The target was the protein component of ribonuclease P from Eubacteriales, part of the enzyme that matures transfer RNA. Its site combined exposed strands, hydrophobic patches and helices rich in lysine and arginine.

Target sequence: MKRFPSMKSNEEFQHCYKKGKSYANAYFVMLIVENGLDYSRLGISCSKKVGNSVVRHGISRKLREIFRLHKEIKEGLDIVLVVRQKVAFASYSELEIAYLDLCSRHHILSNGEKF

Starting minibinder, 86 residues long: QKKLKMKKKVKKFMNLFADLPVEEMKKNPEEDEDEKVVDFDEVAKKIAKKLGGLKKAMKIVMKLAKSDKKRKDLLIFAYEQLLDLQ

Folding the sequences together gives this model.
Amino acid sequence: MKRFPSMKSNEEFQHCYKKGKSYANAYFVMLIVENGLDYSRLGISCSKKVGNSVVRHGISRKLREIFRLHKEIKEGLDIVLVVRQKVAFASYSELEIAYLDLCSRHHILSNGEKF
Amino acid sequence: QKKLKMKKKVKKFMNLFADLPVEEMKKNPEEDEDEKVVDFDEVAKKIAKKLGGLKKAMKIVMKLAKSDKKRKDLLIFAYEQLLDLQ
């Protein structure tokens, strides 16, 4: 039984930082690179300044849920979210809107059309 | 040649950024592997040192952000981390 489809190694994060295209808003920097798989993966890079481990885990759980629930995202992508300090006080709704904003700017939403 | 020298600095910067420290100490196995805790102050200090000091690093990183359309927003984030060290 697989846990959440996630990026696991430092090398995978490093590849995304080095090769990925980036867009940012007040909540995240989103980096995306094609991974060659038939599914997408999420990696979360959280600043130590965002909060203690309880706060950071809460944020990560919300982001994983948002990622899991939005099936309109293209597959085959490694997606890294660099979490900025403002996230510590954001509601789930605010995080979801911010996530989808960056997905739209990256043009990775599959609104019934496949690429 | 300025363009080639700038390309080498971009590569060096991206390599430093790609080597971000990944262990803020994780103490239990229940934490997800997709979570990396990063000390961006330490990353910014490392970048500043490698690029010849904080003031010089800020100038270089902003110049890179203006020229690297693909990674612009990551580079602006890096600039903000350097700015926070002032």

The binder's strand paired with the backbone of target Ile44, Cys46 and Lys48. Its first helix lay against target Tyr17 and Lys18, and its fourth crossed the strands bearing target Ser22, Val29 and Val82. All structures and effects on binding were computed estimates, untested by experiment. Each candidate made replacements in the template, the best binder so far.

Candidate 1, with proline in place of Asp32, leucine in place of Glu35 and arginine in place of Phe77, was predicted to be strongly deleterious. No reliable bound arrangement emerged. Glu35 had hydrogen-bonded to target His57 and Ser60, and Phe77 had covered target Val29 and Val82. A charge on that hydrophobic patch, or a proline-stiffened loop, may have been responsible.

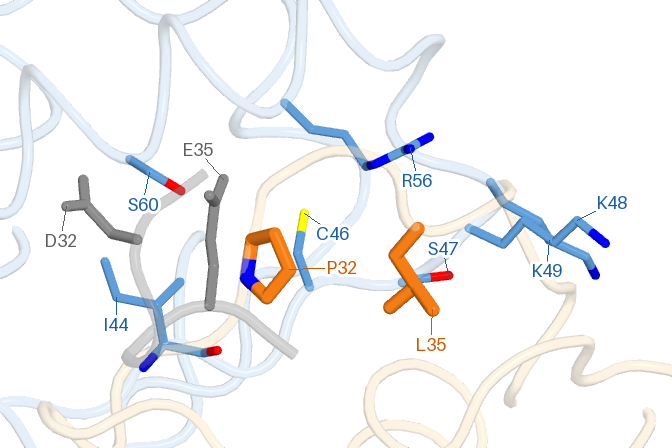
Leucine in place of Glu35 and proline in place of Asp32, overlaid on the template's pose near target Ile44, Arg56 and Ser60, with old side chains gray, new ones orange and target residues blue. Only one of the repeated predictions is pictured each time, with dashes for its possible hydrogen bonds; the description keeps to bonds found in a majority of the models.

Alanine in place of Glu33 and threonine in place of Val37 gave candidate 2 a neutral prediction. Loop position 33 left target Lys8 and only grazed target Met7. Threonine, branched like valine, preserved the strand's packing against target Lys48 and Arg56 and added a hydrogen bond to the latter. The starting design remained the template.

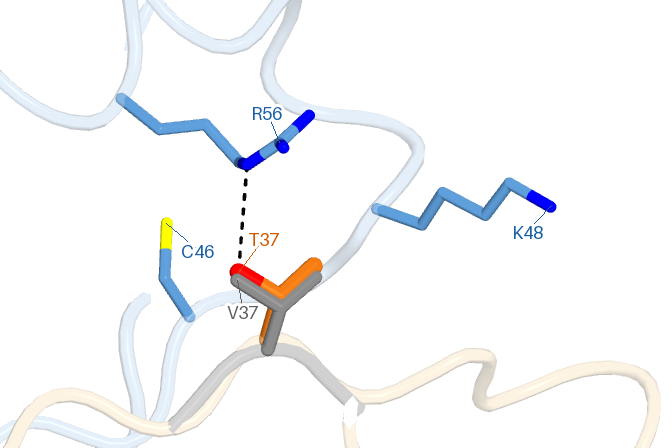
Threonine in place of Val37, beside target Cys46, Lys48 and Arg56.

Candidate 3 put tyrosine in place of Met14, arginine in place of Lys26 and glutamate in place of Asp73, for a large predicted loss. It could not be placed confidently on the target. In the first helix, Met14 had brushed target Tyr17 and Lys18, while Lys26 had no lasting partner. In the fourth, Asp73 had fitted against target Ser22 through Ala24. Extra bulk at 14 or 73 was a possible cause.

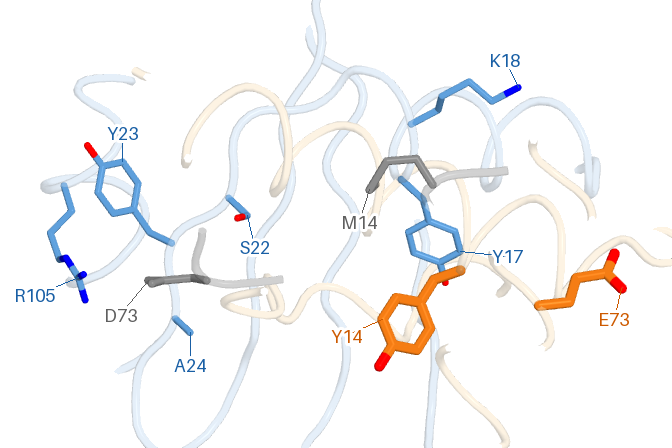
Glutamate in place of Asp73 and tyrosine in place of Met14, overlaid on the template's pose near target Tyr17, Lys18, Ser22 and Arg105.

Candidate 4, with glycine in place of Asp34 and leucine in place of Ile76, was predicted to be beneficial and became the template. Loop position 34 gave up packing on target Ser6 and a salt bridge to target Arg64, but kept its backbone bond to target Ile44 and added one to target Met7. Binder Asp32 also bonded to target His57. Glycine may have let the loop settle, although position 76, away from the target, could have contributed through the fold.

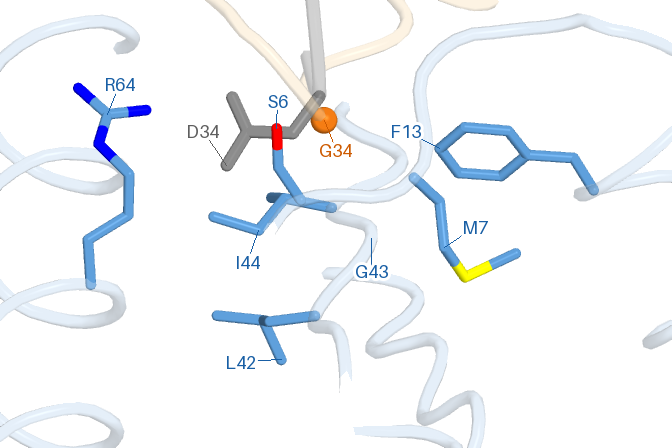
Glycine in place of Asp34, near target Ser6, Met7, Ile44 and Arg64.

Proline in place of Glu30 and aspartate in place of Glu33 brought a large predicted loss in candidate 5, leaving no dependable model of the complex. Glu30 had lacked a stable contact, whereas Glu33 had formed a salt bridge with target Lys8. Since alanine had been tolerated at 33, proline's restriction of the loop was the likelier explanation.

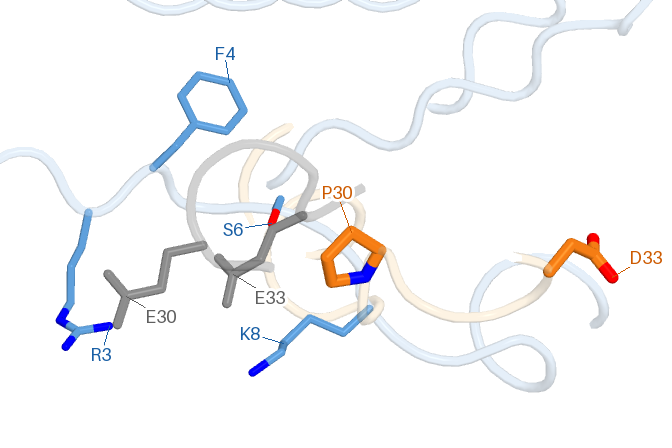
Aspartate in place of Glu33 and proline in place of Glu30, overlaid on the template's pose near target Arg3, Phe4, Ser6 and Lys8.

Candidate 6 carried tryptophan in place of both Met14 and Glu80 and was predicted to be strongly deleterious. Position 14 shifted its packing from target Lys18 to Tyr17, and position 80, in the fourth helix, lost its salt bridge to target Arg84. Either the bulky rings or the missing charge pair could have accounted for the result.

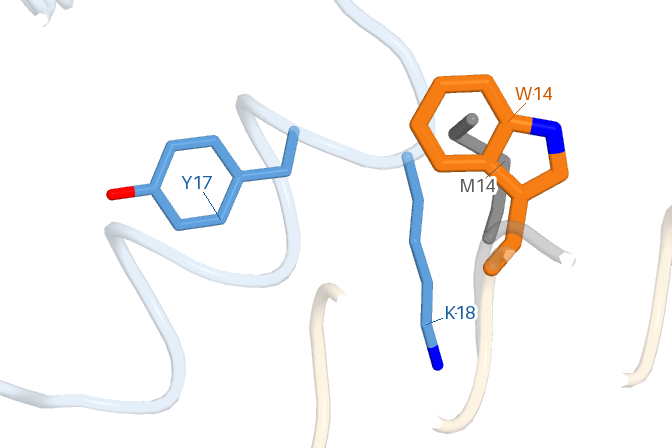
Tryptophan in place of Met14, beside target Tyr17 and Lys18.

Serine in place of Glu35 and glutamate in place of Lys63 produced a predicted gain, making candidate 7 the template. On the strand, serine retained the hydrogen bond to target Ser60 and added one to target Arg64. Binder Glu31 gained a salt bridge to target Arg61, although Gly34 lost its bond to target Met7. Position 63, in the third helix, made no steady contact, but its charge reversal may have suited this basic target.

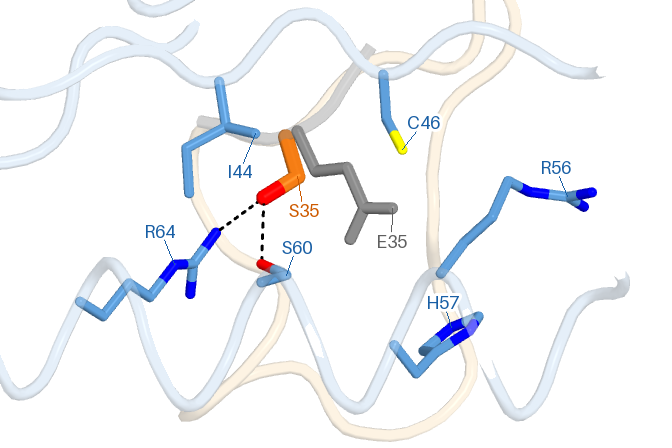
Serine in place of Glu35, near target His57, Ser60 and Arg64.

Candidate 8 combined alanine in place of Pro21, alanine in place of Asp73 and glutamate in place of Gln81, and was predicted to be beneficial. Ala21 made a new contact with target Tyr17, and nearby binder Asp19 engaged target Gln14 and Lys18, perhaps because removing proline relaxed the first helix. Ala73 still lay against target Ser22 through Ala24, despite losing a side-chain hydrogen bond. Glu81 turned a hydrogen bond with target Lys49 into a salt bridge. All three replacements entered the template, their separate contributions unresolved.

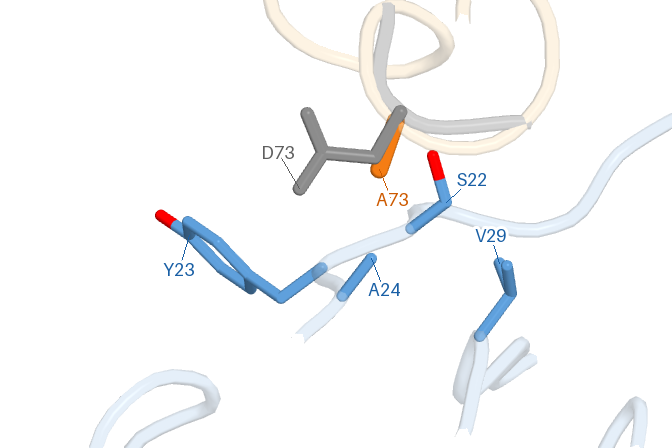
Alanine in place of Asp73, beside target Ser22, Tyr23 and Ala24.

Candidate 9, with glutamine in place of Asp41, leucine in place of Lys70 and serine in place of Ala73, was predicted to be neutral and was not retained. Position 41, in the second helix, lost its salt bridge to target Lys49, and position 70 its bond to the backbone of target Lys19. Both kept their packing, and a new bond from Ser73 to the backbone of target Ala24 may have compensated.

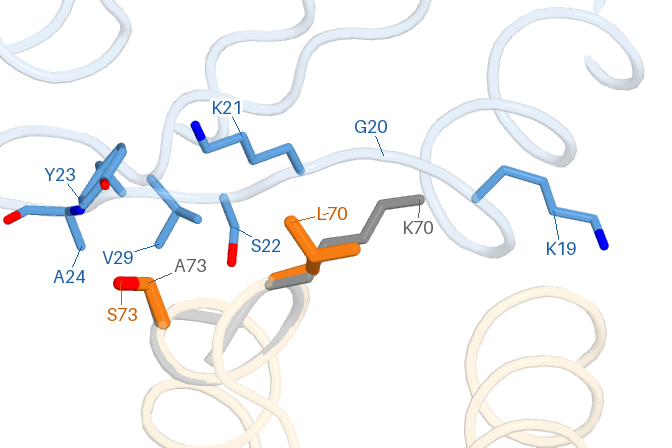
Serine in place of Ala73 and leucine in place of Lys70, along target Lys19 through Ala24.

Glutamate in place of Lys70 and histidine in place of Arg71 gave candidate 10 no appreciable predicted change, so the template stood. Glu70 still rested on target Lys21 and paired with the backbone of target Ser22. Position 71 moved its hydrogen bond from the backbone of target Lys18 to that of Gly20. This end of the fourth helix apparently did not require positive charge.

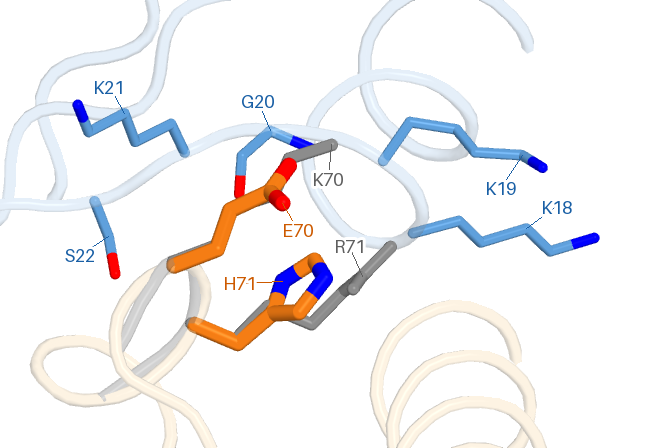
Glutamate in place of Lys70 and histidine in place of Arg71, along target Lys18 through Ser22.

Candidate 11 put leucine in place of Met14, alanine in place of Val22 and phenylalanine in place of Lys36; the prediction was neutral, and the template was kept. Both first-helix positions held their contacts. On the strand, Phe36 surrendered hydrogen bonds to target Lys8 and Asn10, but preserved the backbone pairing and the contact with target Phe13, which seemed sufficient.

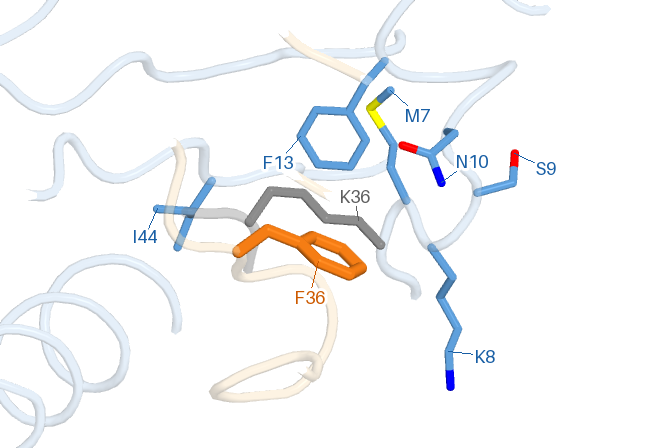
Phenylalanine in place of Lys36, near target Lys8, Asn10 and Phe13.

Leucine in place of both Met14 and Ser35, with glycine in place of Lys72, was predicted to be neutral, and candidate 12 was set aside. Positions 14 and 72 stayed at the fringe of the interface. Leu35 exchanged a hydrogen bond to target Ser60 for packing against target Ile44, Arg56, His57 and Ser60. This apparently even trade made leucine an unlikely sole cause of candidate 1's predicted loss.

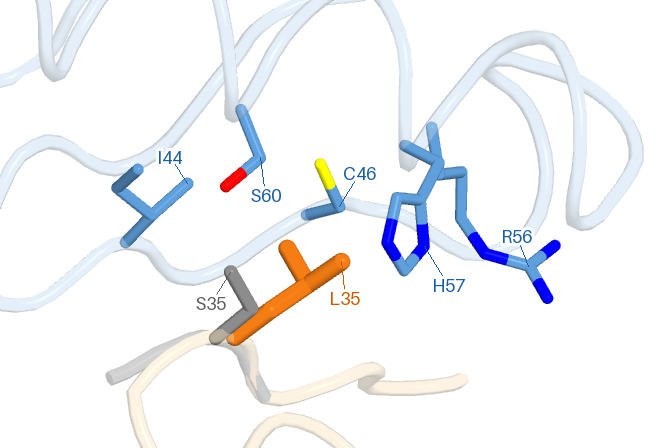
Leucine in place of Ser35, among target Ile44, Arg56, His57 and Ser60.

Candidate 13 had valine in place of Ala21, asparagine in place of Lys26 and aspartate in place of Gly34, with neither a predicted gain nor a loss. Val21 stayed against target Tyr17, Asn26 bonded to target Asn10, and Asp34 recovered its salt bridge to target Arg64, while binder Asp19 lost its own to target Lys18. Glycine at 34 thus appeared dispensable in this setting, though it remained in the unchanged template.

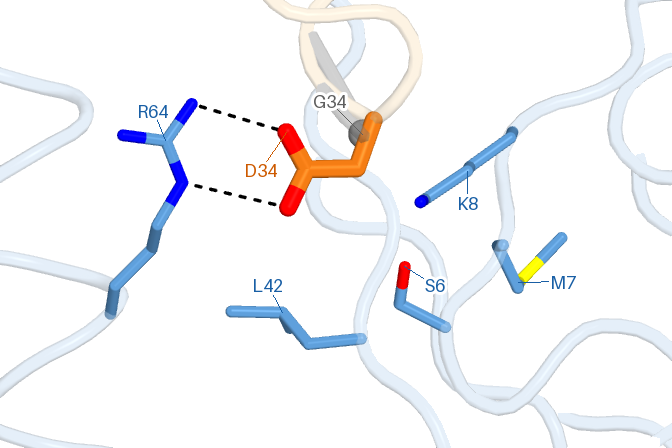
Aspartate in place of Gly34, near target Ser6, Met7 and Arg64.

With asparagine in place of Ala18 and serine in place of Lys36, candidate 14 was predicted to be strongly deleterious. Binder positions 17 and 18 both lost contact with target Tyr17. Ser36 maintained strand pairing and touched target Phe13, but its side chain bonded to target Ser45 instead of Lys8 and Asn10. Phenylalanine had shed those same bonds without a predicted penalty, suggesting that serine's small size or a disturbed first helix mattered more.

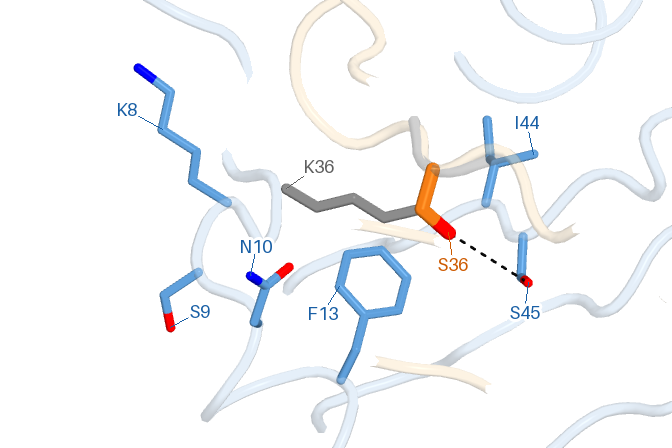
Serine in place of Lys36, near target Asn10, Phe13 and Ser45.

Isoleucine in place of Ala21 and alanine in place of Ser35 were together predicted to be neutral in candidate 15, and neither was adopted. Ile21 touched target Tyr17, but binder Phe17, Ala18 and Met25 no longer did, as though the larger side chain had displaced them. Ala35 traded the bond to target Ser60 for contact with target Ile44, again suggesting that the hydroxyl was optional.

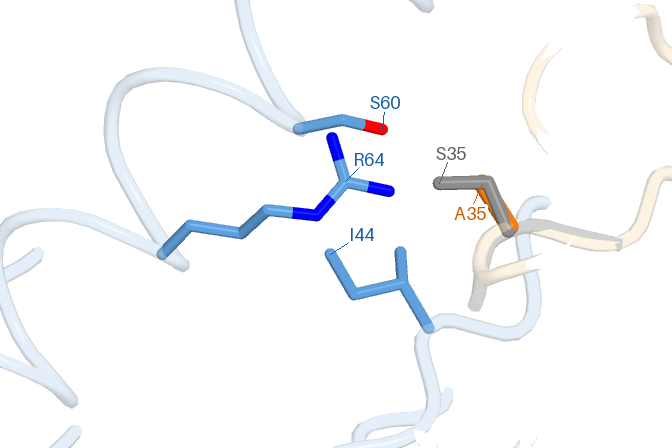
Alanine in place of Ser35, near target Ile44, Ser60 and Arg64.

Candidate 16, with isoleucine in place of Glu30 and methionine in place of Asp41, had a neutral predicted effect and left the template unchanged. Salt bridges to target Arg56 and Lys49 disappeared, and neither hydrophobic side chain found a partner. Binder Glu31 took over the pairing with target Arg56, so neighboring acids may have offered redundancy.

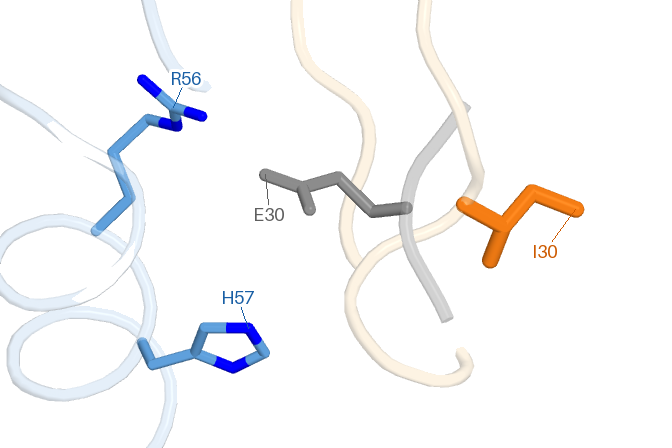
Isoleucine in place of Glu30, with target Arg56 and His57.

Glutamine in place of Asn15 and tyrosine in place of Lys36 were predicted to be neutral in candidate 17 and were not carried forward. In the first helix, Gln15 added a hydrogen bond to target Lys18, while binder Asp19 lost its salt bridge there. Tyr36 dropped the bond to target Asn10 but kept strand pairing and contacts with target Lys8 and Phe13, consistent with room for an aromatic ring.

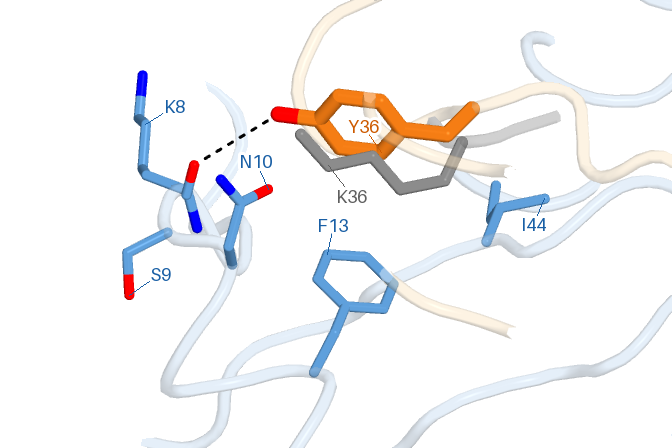
Tyrosine in place of Lys36, near target Lys8, Asn10 and Phe13.

The best design overall was candidate 8, with a confidently modeled interface and a large predicted gain over the start. It had accumulated Ala21, Gly34, Ser35, Glu63, Ala73, Leu76 and Glu81.

Final sequence: QKKLKMKKKVKKFMNLFADLAVEEMKKNPEEDEGSKVVDFDEVAKKIAKKLGGLKKAMKIVMELAKSDKKRKALLLFAYEELLDLQ

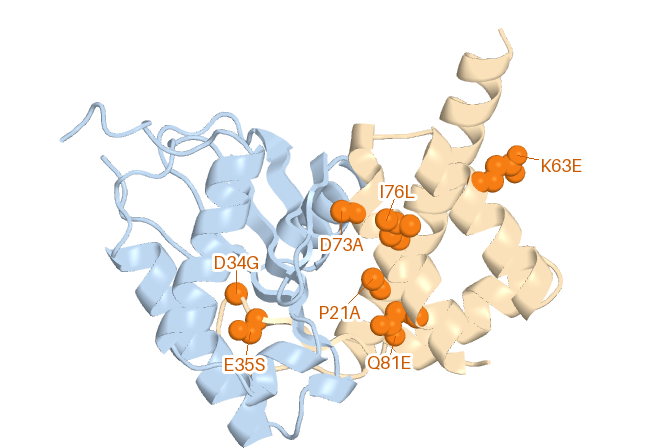
The final complex, with the target pale blue, the binder pale orange and side chains that differ from the start as orange spheres.

The predictions favored a binder whose residues 34 to 38 paired through their backbone with target Ile44, Cys46 and Lys48. Position 35 accepted serine, alanine or leucine, and position 36 suited a long or aromatic side chain against target Phe13. Nonpolar contacts flanked this strand: binder Phe17, Ala18, Ala21 and Met25 surrounded target Tyr17, while binder Phe40, Leu74 and Phe77 together covered target Val29, Leu31 and Val82. Alanine or serine fitted position 73. Acids at binder positions 19, 30, 41, 80, 81 and 84 complemented the basic surface, although several of their salt bridges appeared expendable.

The predictions disfavored combinations containing proline at loop positions 30 or 32, large aromatics at 14 or 80, arginine at 77, glutamate at 73, or asparagine at 18 with serine at 36. None of these replacements was tried alone, so each caution remained an inference.